Substitutions in a minibinder against a bS18 alanine N-acetyltransferase

This site posed a mixed chemical problem: exposed hydrophobic and aromatic side chains lay beside a cluster of carboxylates, so a binder had to cover the former without burying the latter unpaired. The target was the [ribosomal protein bS18]-alanine N-acetyltransferase of Ignavigranum ruoffiae, and the binder was a 66-residue minibinder. All structures and changes in binding were computed, and none was checked by experiment.

Target sequence: MSEIKLLHLSSQDLSRRQRRQLAKLIEEGFAWSPALIITELASEQTQFIVIEKERKMIAYLSYRQIFDQADLIQIYVRPEWRKQGYGQRLIAALQRIDSIQVIYLEVRVSNRSAINLYQQSAFELRGSRLDYYQQPREDAFIMIWERR

Starting binder: MEVRKFPKKNGDIYITIRIPKPNGIPDRIFYKLDPKGELKLIARVKNGKIVELYAKSIKETLKLFE

The two are predicted to dock like this:
């Protein structure tokens, strides 16, 4: 029987194993330099929600919270674990944090799978920003979730 | 840019301004607008970190924006 665990972790809570595994997932999912990854994992402001199976990280969500507002920074599910509801579980875990009343995010307009995930998690399109991203140049949607 | 307003009983309006950035880590500016129309800077957040604070404490500032 395999065990799936969802964990809320700050930079201070990360074990050496968890830091290494999380850094690998960030590198897999995003084009961040090693220096930027190290800085983010050391940041006291950045919080992580991770899903582990038998001590192996398979998915994570990173966010920052200021007051009652959260910014969803990254969400990543390893390819072999996609389409099994782990993205929704990460977002639901963020939404269950009682001190968070609103969650903001930006997403490339071409990223249909992420947009669908957010809409299924009750995020709403609130606006767009022209030429927001570079390499390639692309618009962003701004999506928001508000606690009822 | 996203704006939230927090009106208070004494007529002050506390305002947060969120400035999104492509790296997903926005800047924020916190203002007070008094009943006379004067706008005063309360705090500035850059890259998720408070870089200017014109209140006695972060804890007191948090209560203003709830």
């Amino acid at each position: 029987m395999s065990e799936i665990k969802l964990l809320h972790l700050s930079s201070q809570d990360l074990s050496r194993r968890q830091r290494r595994q999380l850094a690998k997932l960030i590198e897999e999912g995003f084009a961040w330099s090693p220096a930027l990854i190290i800085t983010e994992l050391a940041s006291e402001q950045t919080q992580f929600i991770v899903i582990e199976k038998e001590r192996k990280m398979i998915a994570y969500l990173s966010y920052r919270q200021i007051f009652d507002q959260a910014d969803l920074i990254q969400i990543y599910v390893r390819p072999e674990w996609r389409k099994q509801g782990y993205g929704q579980r990460l977002i639901a875990a963020l939404q269950r944090i009682d001190s968070i009343q609103v969650i903001y995010l930006e997403v490339r307009v071409s990223n249909r799978s992420a947009i669908n995930l957010y809409q299924q998690s009750a995020f709403e399109l609130r606006g767009s920003r022209l030429d927001y991203y570079q390499q390639p140049r692309e618009d962003a949607f701004i999506m928001i979730w508000e606690r009822r | 840019m996203e704006v939230r307003k927090f009106p208070k009983k004494n007529g002050d309006i506390y305002i947060t301004i969120r400035i999104p950035k492509p790296n997903g880590i926005p800047d924020r500016i916190f203002y007070k607008l008094d009943p006379k129309g004067e706008l005063k800077l309360i705090a500035r957040v850059k890259n998720g970190k408070i870089v200017e604070l014109y209140a006695k404490s972060i804890k007191e500032t948090l209560k203003l924006f709830e």

In the starting model, binder R4, R18 and R28 paired with the target's acids, while binder F30 and L62 lay against target F67. Each step was made on, and compared with, the best design so far, called the baseline. Residues below belong to the binder unless marked as the target's.

1. G48D lowered predicted affinity. The loop glycine had only grazed target Q45 and R64, and the aspartate variant could not be placed reliably. The loop may have needed glycine's backbone freedom, but the contacts did not establish that.

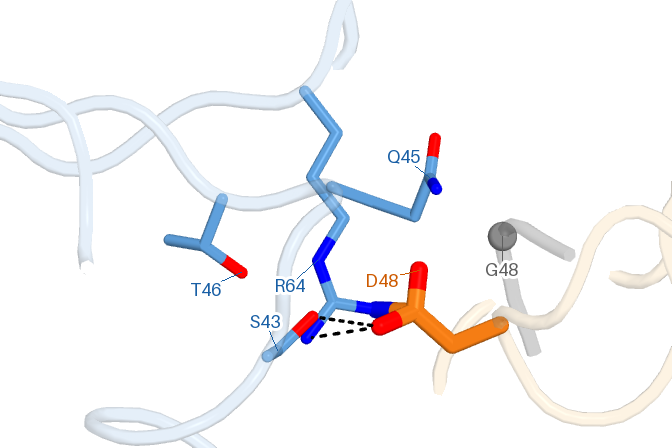
G48D near target Q45 and R64, with the old residue in gray, the new one in orange and target residues in blue. Only one of the repeated predictions is pictured each time, with dashes for its possible hydrogen bonds; the description keeps to bonds found in a majority of the models.

2. E2K+P20I came out far behind in the prediction. E2, on the first strand, had rested against target Y104 and I142, and loop residue P20 against target E106 and Y132. The variant had no dependable binding mode, and the charge reversal could not be separated from the loss of proline's rigidity.

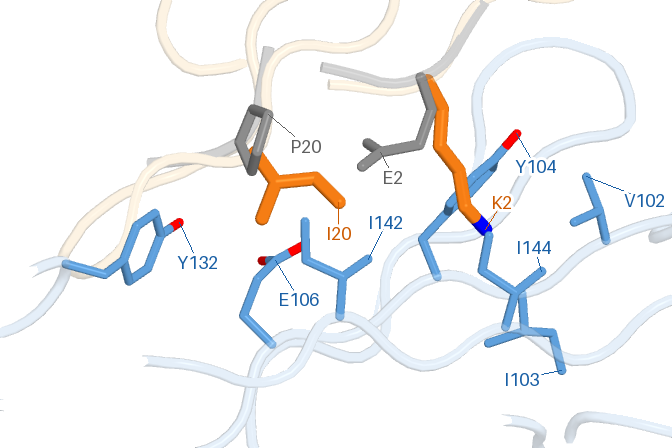
E2K+P20I laid onto the baseline's pose, near target Y104, E106, Y132 and I142.

3. M1L was predicted to be neutral, and the baseline kept methionine. Either side chain only brushed target R129, so this terminal position probably contributed little.

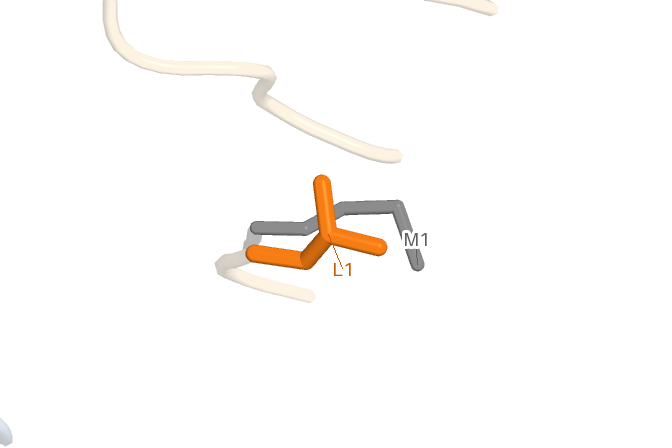
M1L, with no target residue close enough to be drawn.

4. E2Q was predicted to be strongly deleterious. Glutamate had lain against target Y104 and I142, whereas the glutamine variant gave no trustworthy complex. The two residues are nearly the same size, which suggested that the charge mattered, although E2 had no salt bridge to the target to explain why.

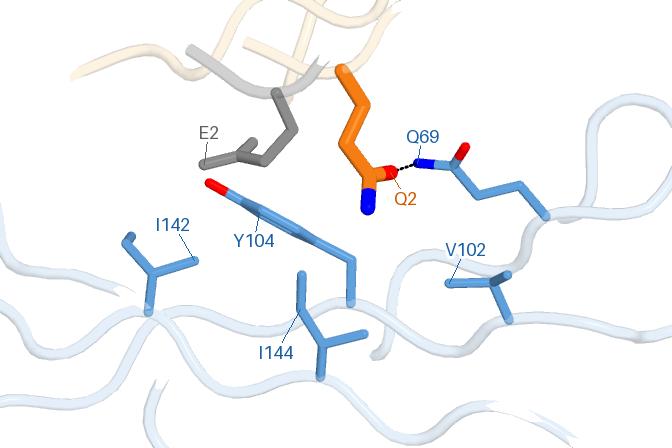
E2Q near target Y104 and I142.

5. V45W raised predicted affinity and entered the baseline. Valine, on the fourth strand, had made no consistent contact, but tryptophan reached target I66 and F67. F6 also settled against target D68, while the N47 backbone lost its hydrogen bond to target R64. Covering exposed hydrophobic surface with a broad indole ring plausibly outweighed that loss.

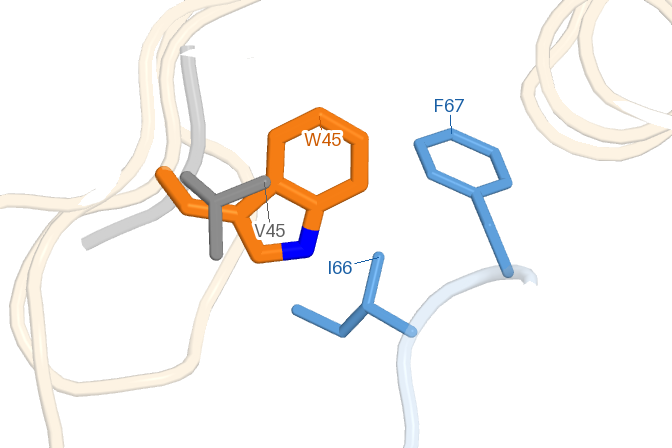
V45W beside target I66 and F67.

6. With P22L, predicted affinity was much lower. The loop proline had nestled against target Y132 and Y133, and the leucine variant's placement was uncertain. Proline fits well against aromatic rings and restricts the backbone, so leucine may have sacrificed both fit and loop shape.

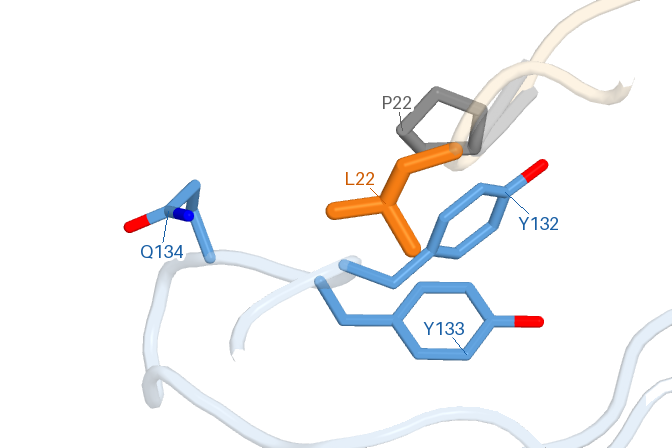
P22L laid onto the baseline's pose, beside target Y132, Y133 and Q134.

7. L62F came out ahead in the prediction and was carried forward. This helix position touched target F67 both before and after. With the partner unchanged, the likely gain was broader packing between aromatic rings.

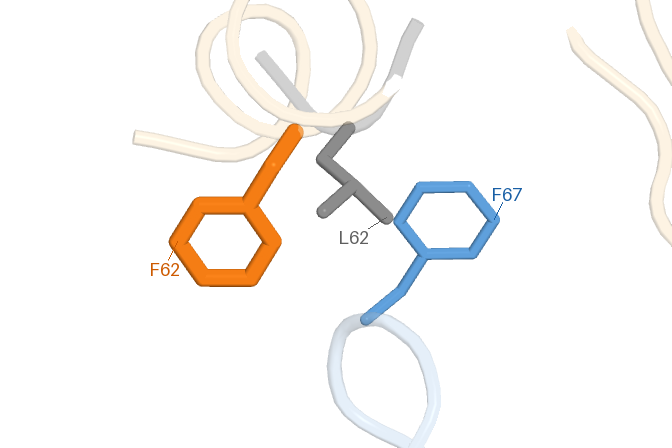
L62F beside target F67.

8. K49Q was predicted to be beneficial and joined the baseline. Lysine, on the fifth strand, had no lasting contact, and glutamine only skimmed target Q45. Elsewhere E66 came against target F67, while packing was lost between R4 and target Q69 and between F6 and target D68. These shifts did not clearly explain the gain.

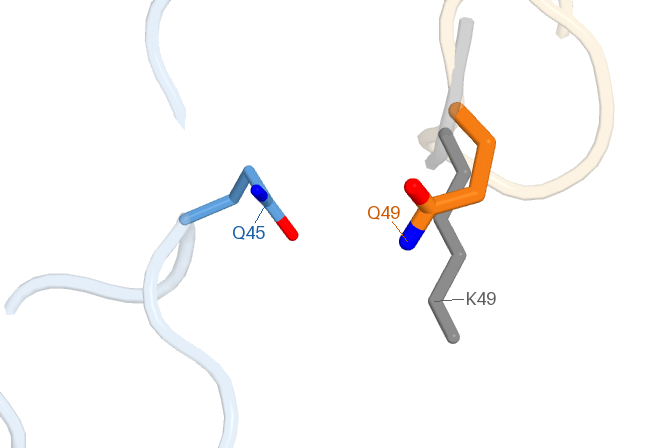
K49Q near target Q45.

9. R28Y lowered predicted affinity sharply. From the third strand, arginine had touched target I66, hydrogen-bonded to target Q69 and formed a salt bridge with target D71. Tyrosine kept these partners but offered the aspartate a neutral hydrogen bond in place of an ion pair. R4 also replaced T16 in bonding to target Q69. The missing positive charge beside the carboxylate was the likeliest cost.

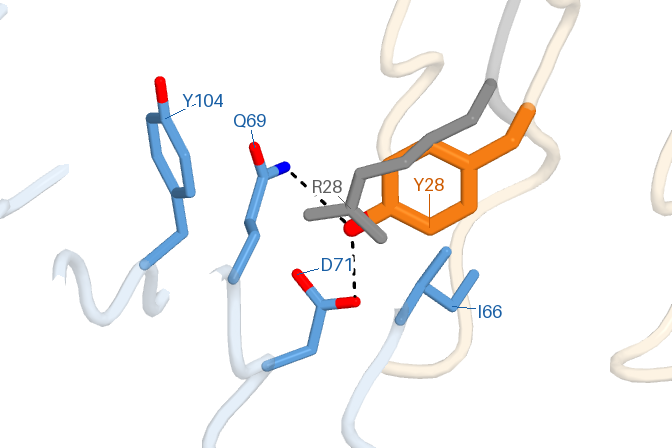
R28Y among target I66, Q69, D71 and Y104.

10. R4W fell far behind in the prediction. The first-strand arginine had paired with target D68 and leaned on target V102, and no reliable arrangement emerged with tryptophan. A rigid, uncharged ring was probably a poor match for this acidic part of the site.

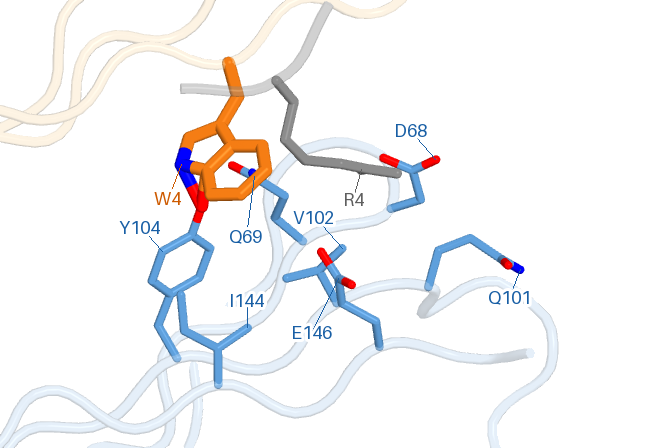
R4W near target D68, Q69, V102 and E146.

11. F62L, a reversal of step 7, was predicted to be strongly deleterious. In the current baseline F62 spanned target I66 and F67, whereas leucine reached only the latter. R28 also lost its packing against target I66 and Q69, suggesting that the larger ring helped seat other parts of the interface.

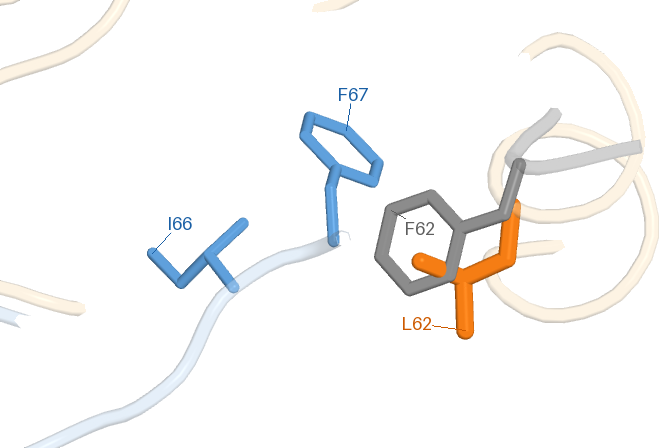
F62L beside target I66 and F67.

12. Predicted affinity was lower with F30Y. The third-strand phenylalanine had sat firmly against target I66 and F67, but tyrosine hardly reached them. Packing also lapsed between R4 and target V102 and between R28 and target Q69. The added hydroxyl may have been hard to accommodate in a nonpolar patch.

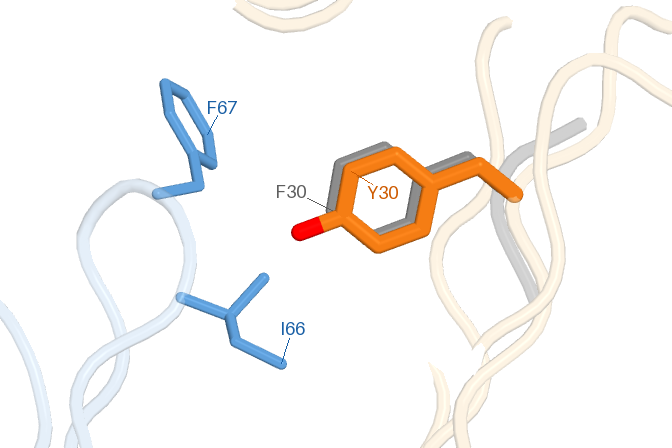
F30Y beside target I66 and F67.

13. F6Y+F65M gave higher predicted affinity, and both substitutions entered the baseline. On the first strand, Y6 kept the contact with target F67, added packing against target D68 and hydrogen-bonded to target D68 and Q69. In the helix, M65 touched target F67 as phenylalanine had. R4 switched its salt bridge from target D68 to target E146. Unlike in step 12, the new tyrosine found polar partners, an appealing explanation, although neither substitution was made alone.

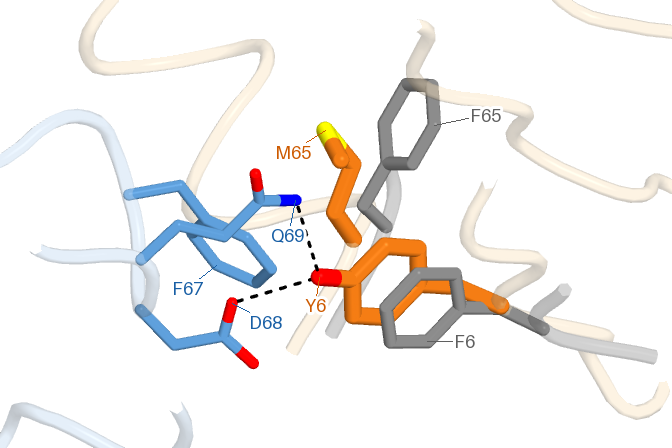
F6Y+F65M beside target F67, D68 and Q69.

14. Y6F+R28K came out far behind in the prediction. F6 retained only the contact with target F67. K28 preserved the salt bridge to target D71 and the packing on target I66, but lost the hydrogen bond to target Q69. Both substitutions thus removed bonds to that glutamine, and the penalty could not be assigned to either one.

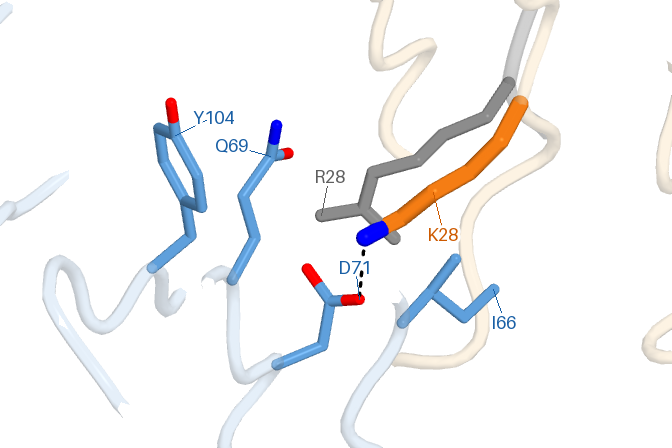
R28K among target I66, Q69, D71 and Y104.

15. Y6V made predicted affinity much lower. Valine had no stable contact where tyrosine had engaged target F67, D68 and Q69, and R4 moved back from target E146 to target D68. The short side chain apparently could replace neither the ring's packing nor its hydrogen bonding.

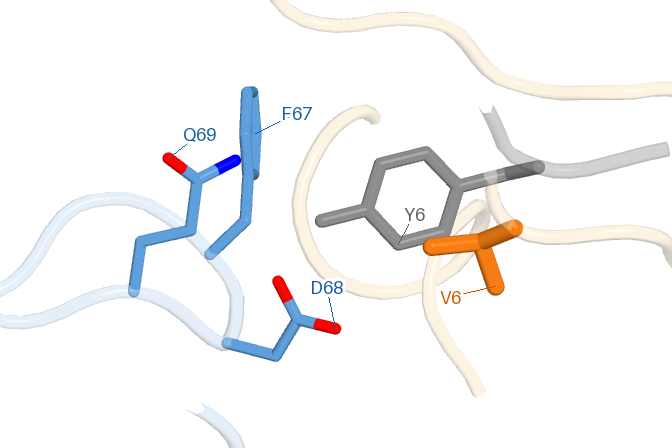
Y6V near target F67, D68 and Q69.

16. F62I was predicted to be highly deleterious. Like leucine, isoleucine kept target F67 but lost target I66. F30 also left target I66, and Y6 and E66 left target F67, although T16, W45 and T61 moved onto it. Together with steps 7 and 11, this suggested that the position needed the ring's size and shape as well as its hydrophobicity.

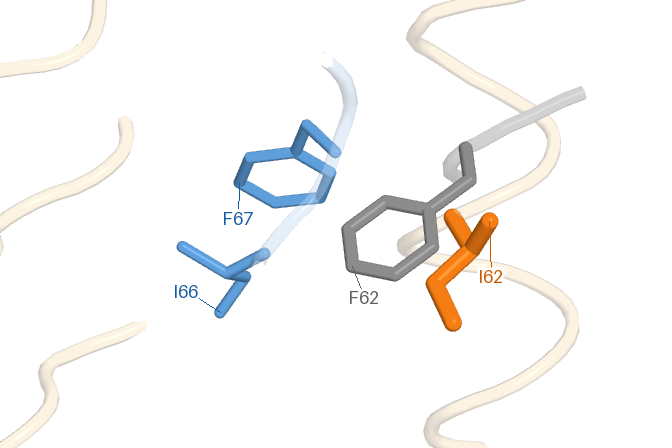
F62I beside target I66 and F67.

17. For P22M+M65V, predicted affinity was far lower. Proline had touched only target Y132 in this baseline, while M22 reached target Y132, Y133 and Q134 and made a backbone hydrogen bond to the first. V65 still met target F67. However, Y6 lost target F67, and both F30 and F62 lost target I66. Loosening that hydrophobic patch may have outweighed the new loop contacts, though either substitution could have been responsible.

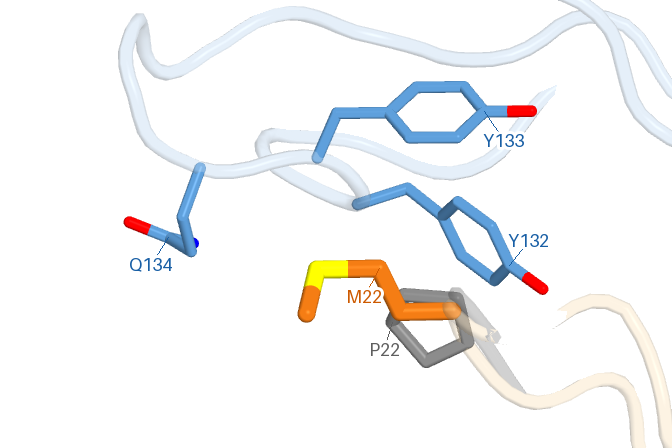
P22M beside target Y132, Y133 and Q134.

The best design was the baseline from step 13, carrying F6Y+V45W+K49Q+L62F+F65M. Its predicted affinity was far higher than that of the starting binder, and its interface was modelled with confidence.

Final binder: MEVRKYPKKNGDIYITIRIPKPNGIPDRIFYKLDPKGELKLIARWKNGQIVELYAKSIKETFKLME

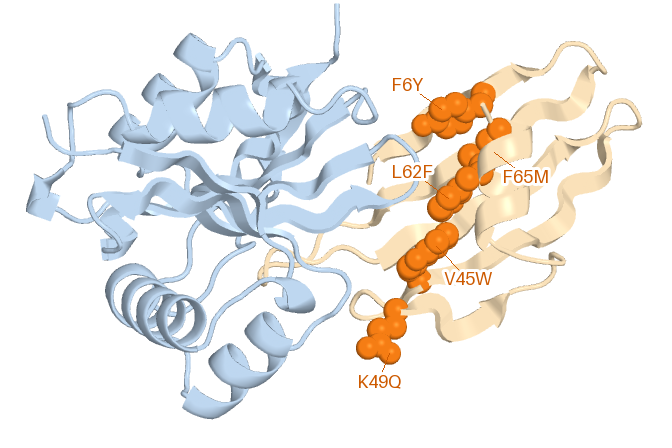
The final complex, with the target in pale blue, the binder in pale orange and side chains that differ from the start as orange spheres.

Overall, the predictions favored broad nonpolar coverage of target I66 and F67, supplied by F30, W45 and F62, with M65 alongside. Next to that patch they favored matched polar groups: Y6 bonding to target D68 and Q69, R28 linking target Q69 and D71, and R4 within reach of target D68 or E146. T16 bonded to target Q69 and R18 paired with target D71 and E106, but neither was varied. Further out, the preferred residues were E2 against target Y104, P22 against target Y132 (with P20, never changed alone), G48 and, for unclear reasons, Q49.

The predictions argued against replacing R4 or R28 with aromatics, neutralizing E2, adding a hydroxyl at position 30, putting aliphatic residues at 6 or 62, and exchanging the loop residues P22 and G48. Large rings were favored where they met the target's hydrophobic surface, and positive charges or hydrogen-bond donors where they met its acids.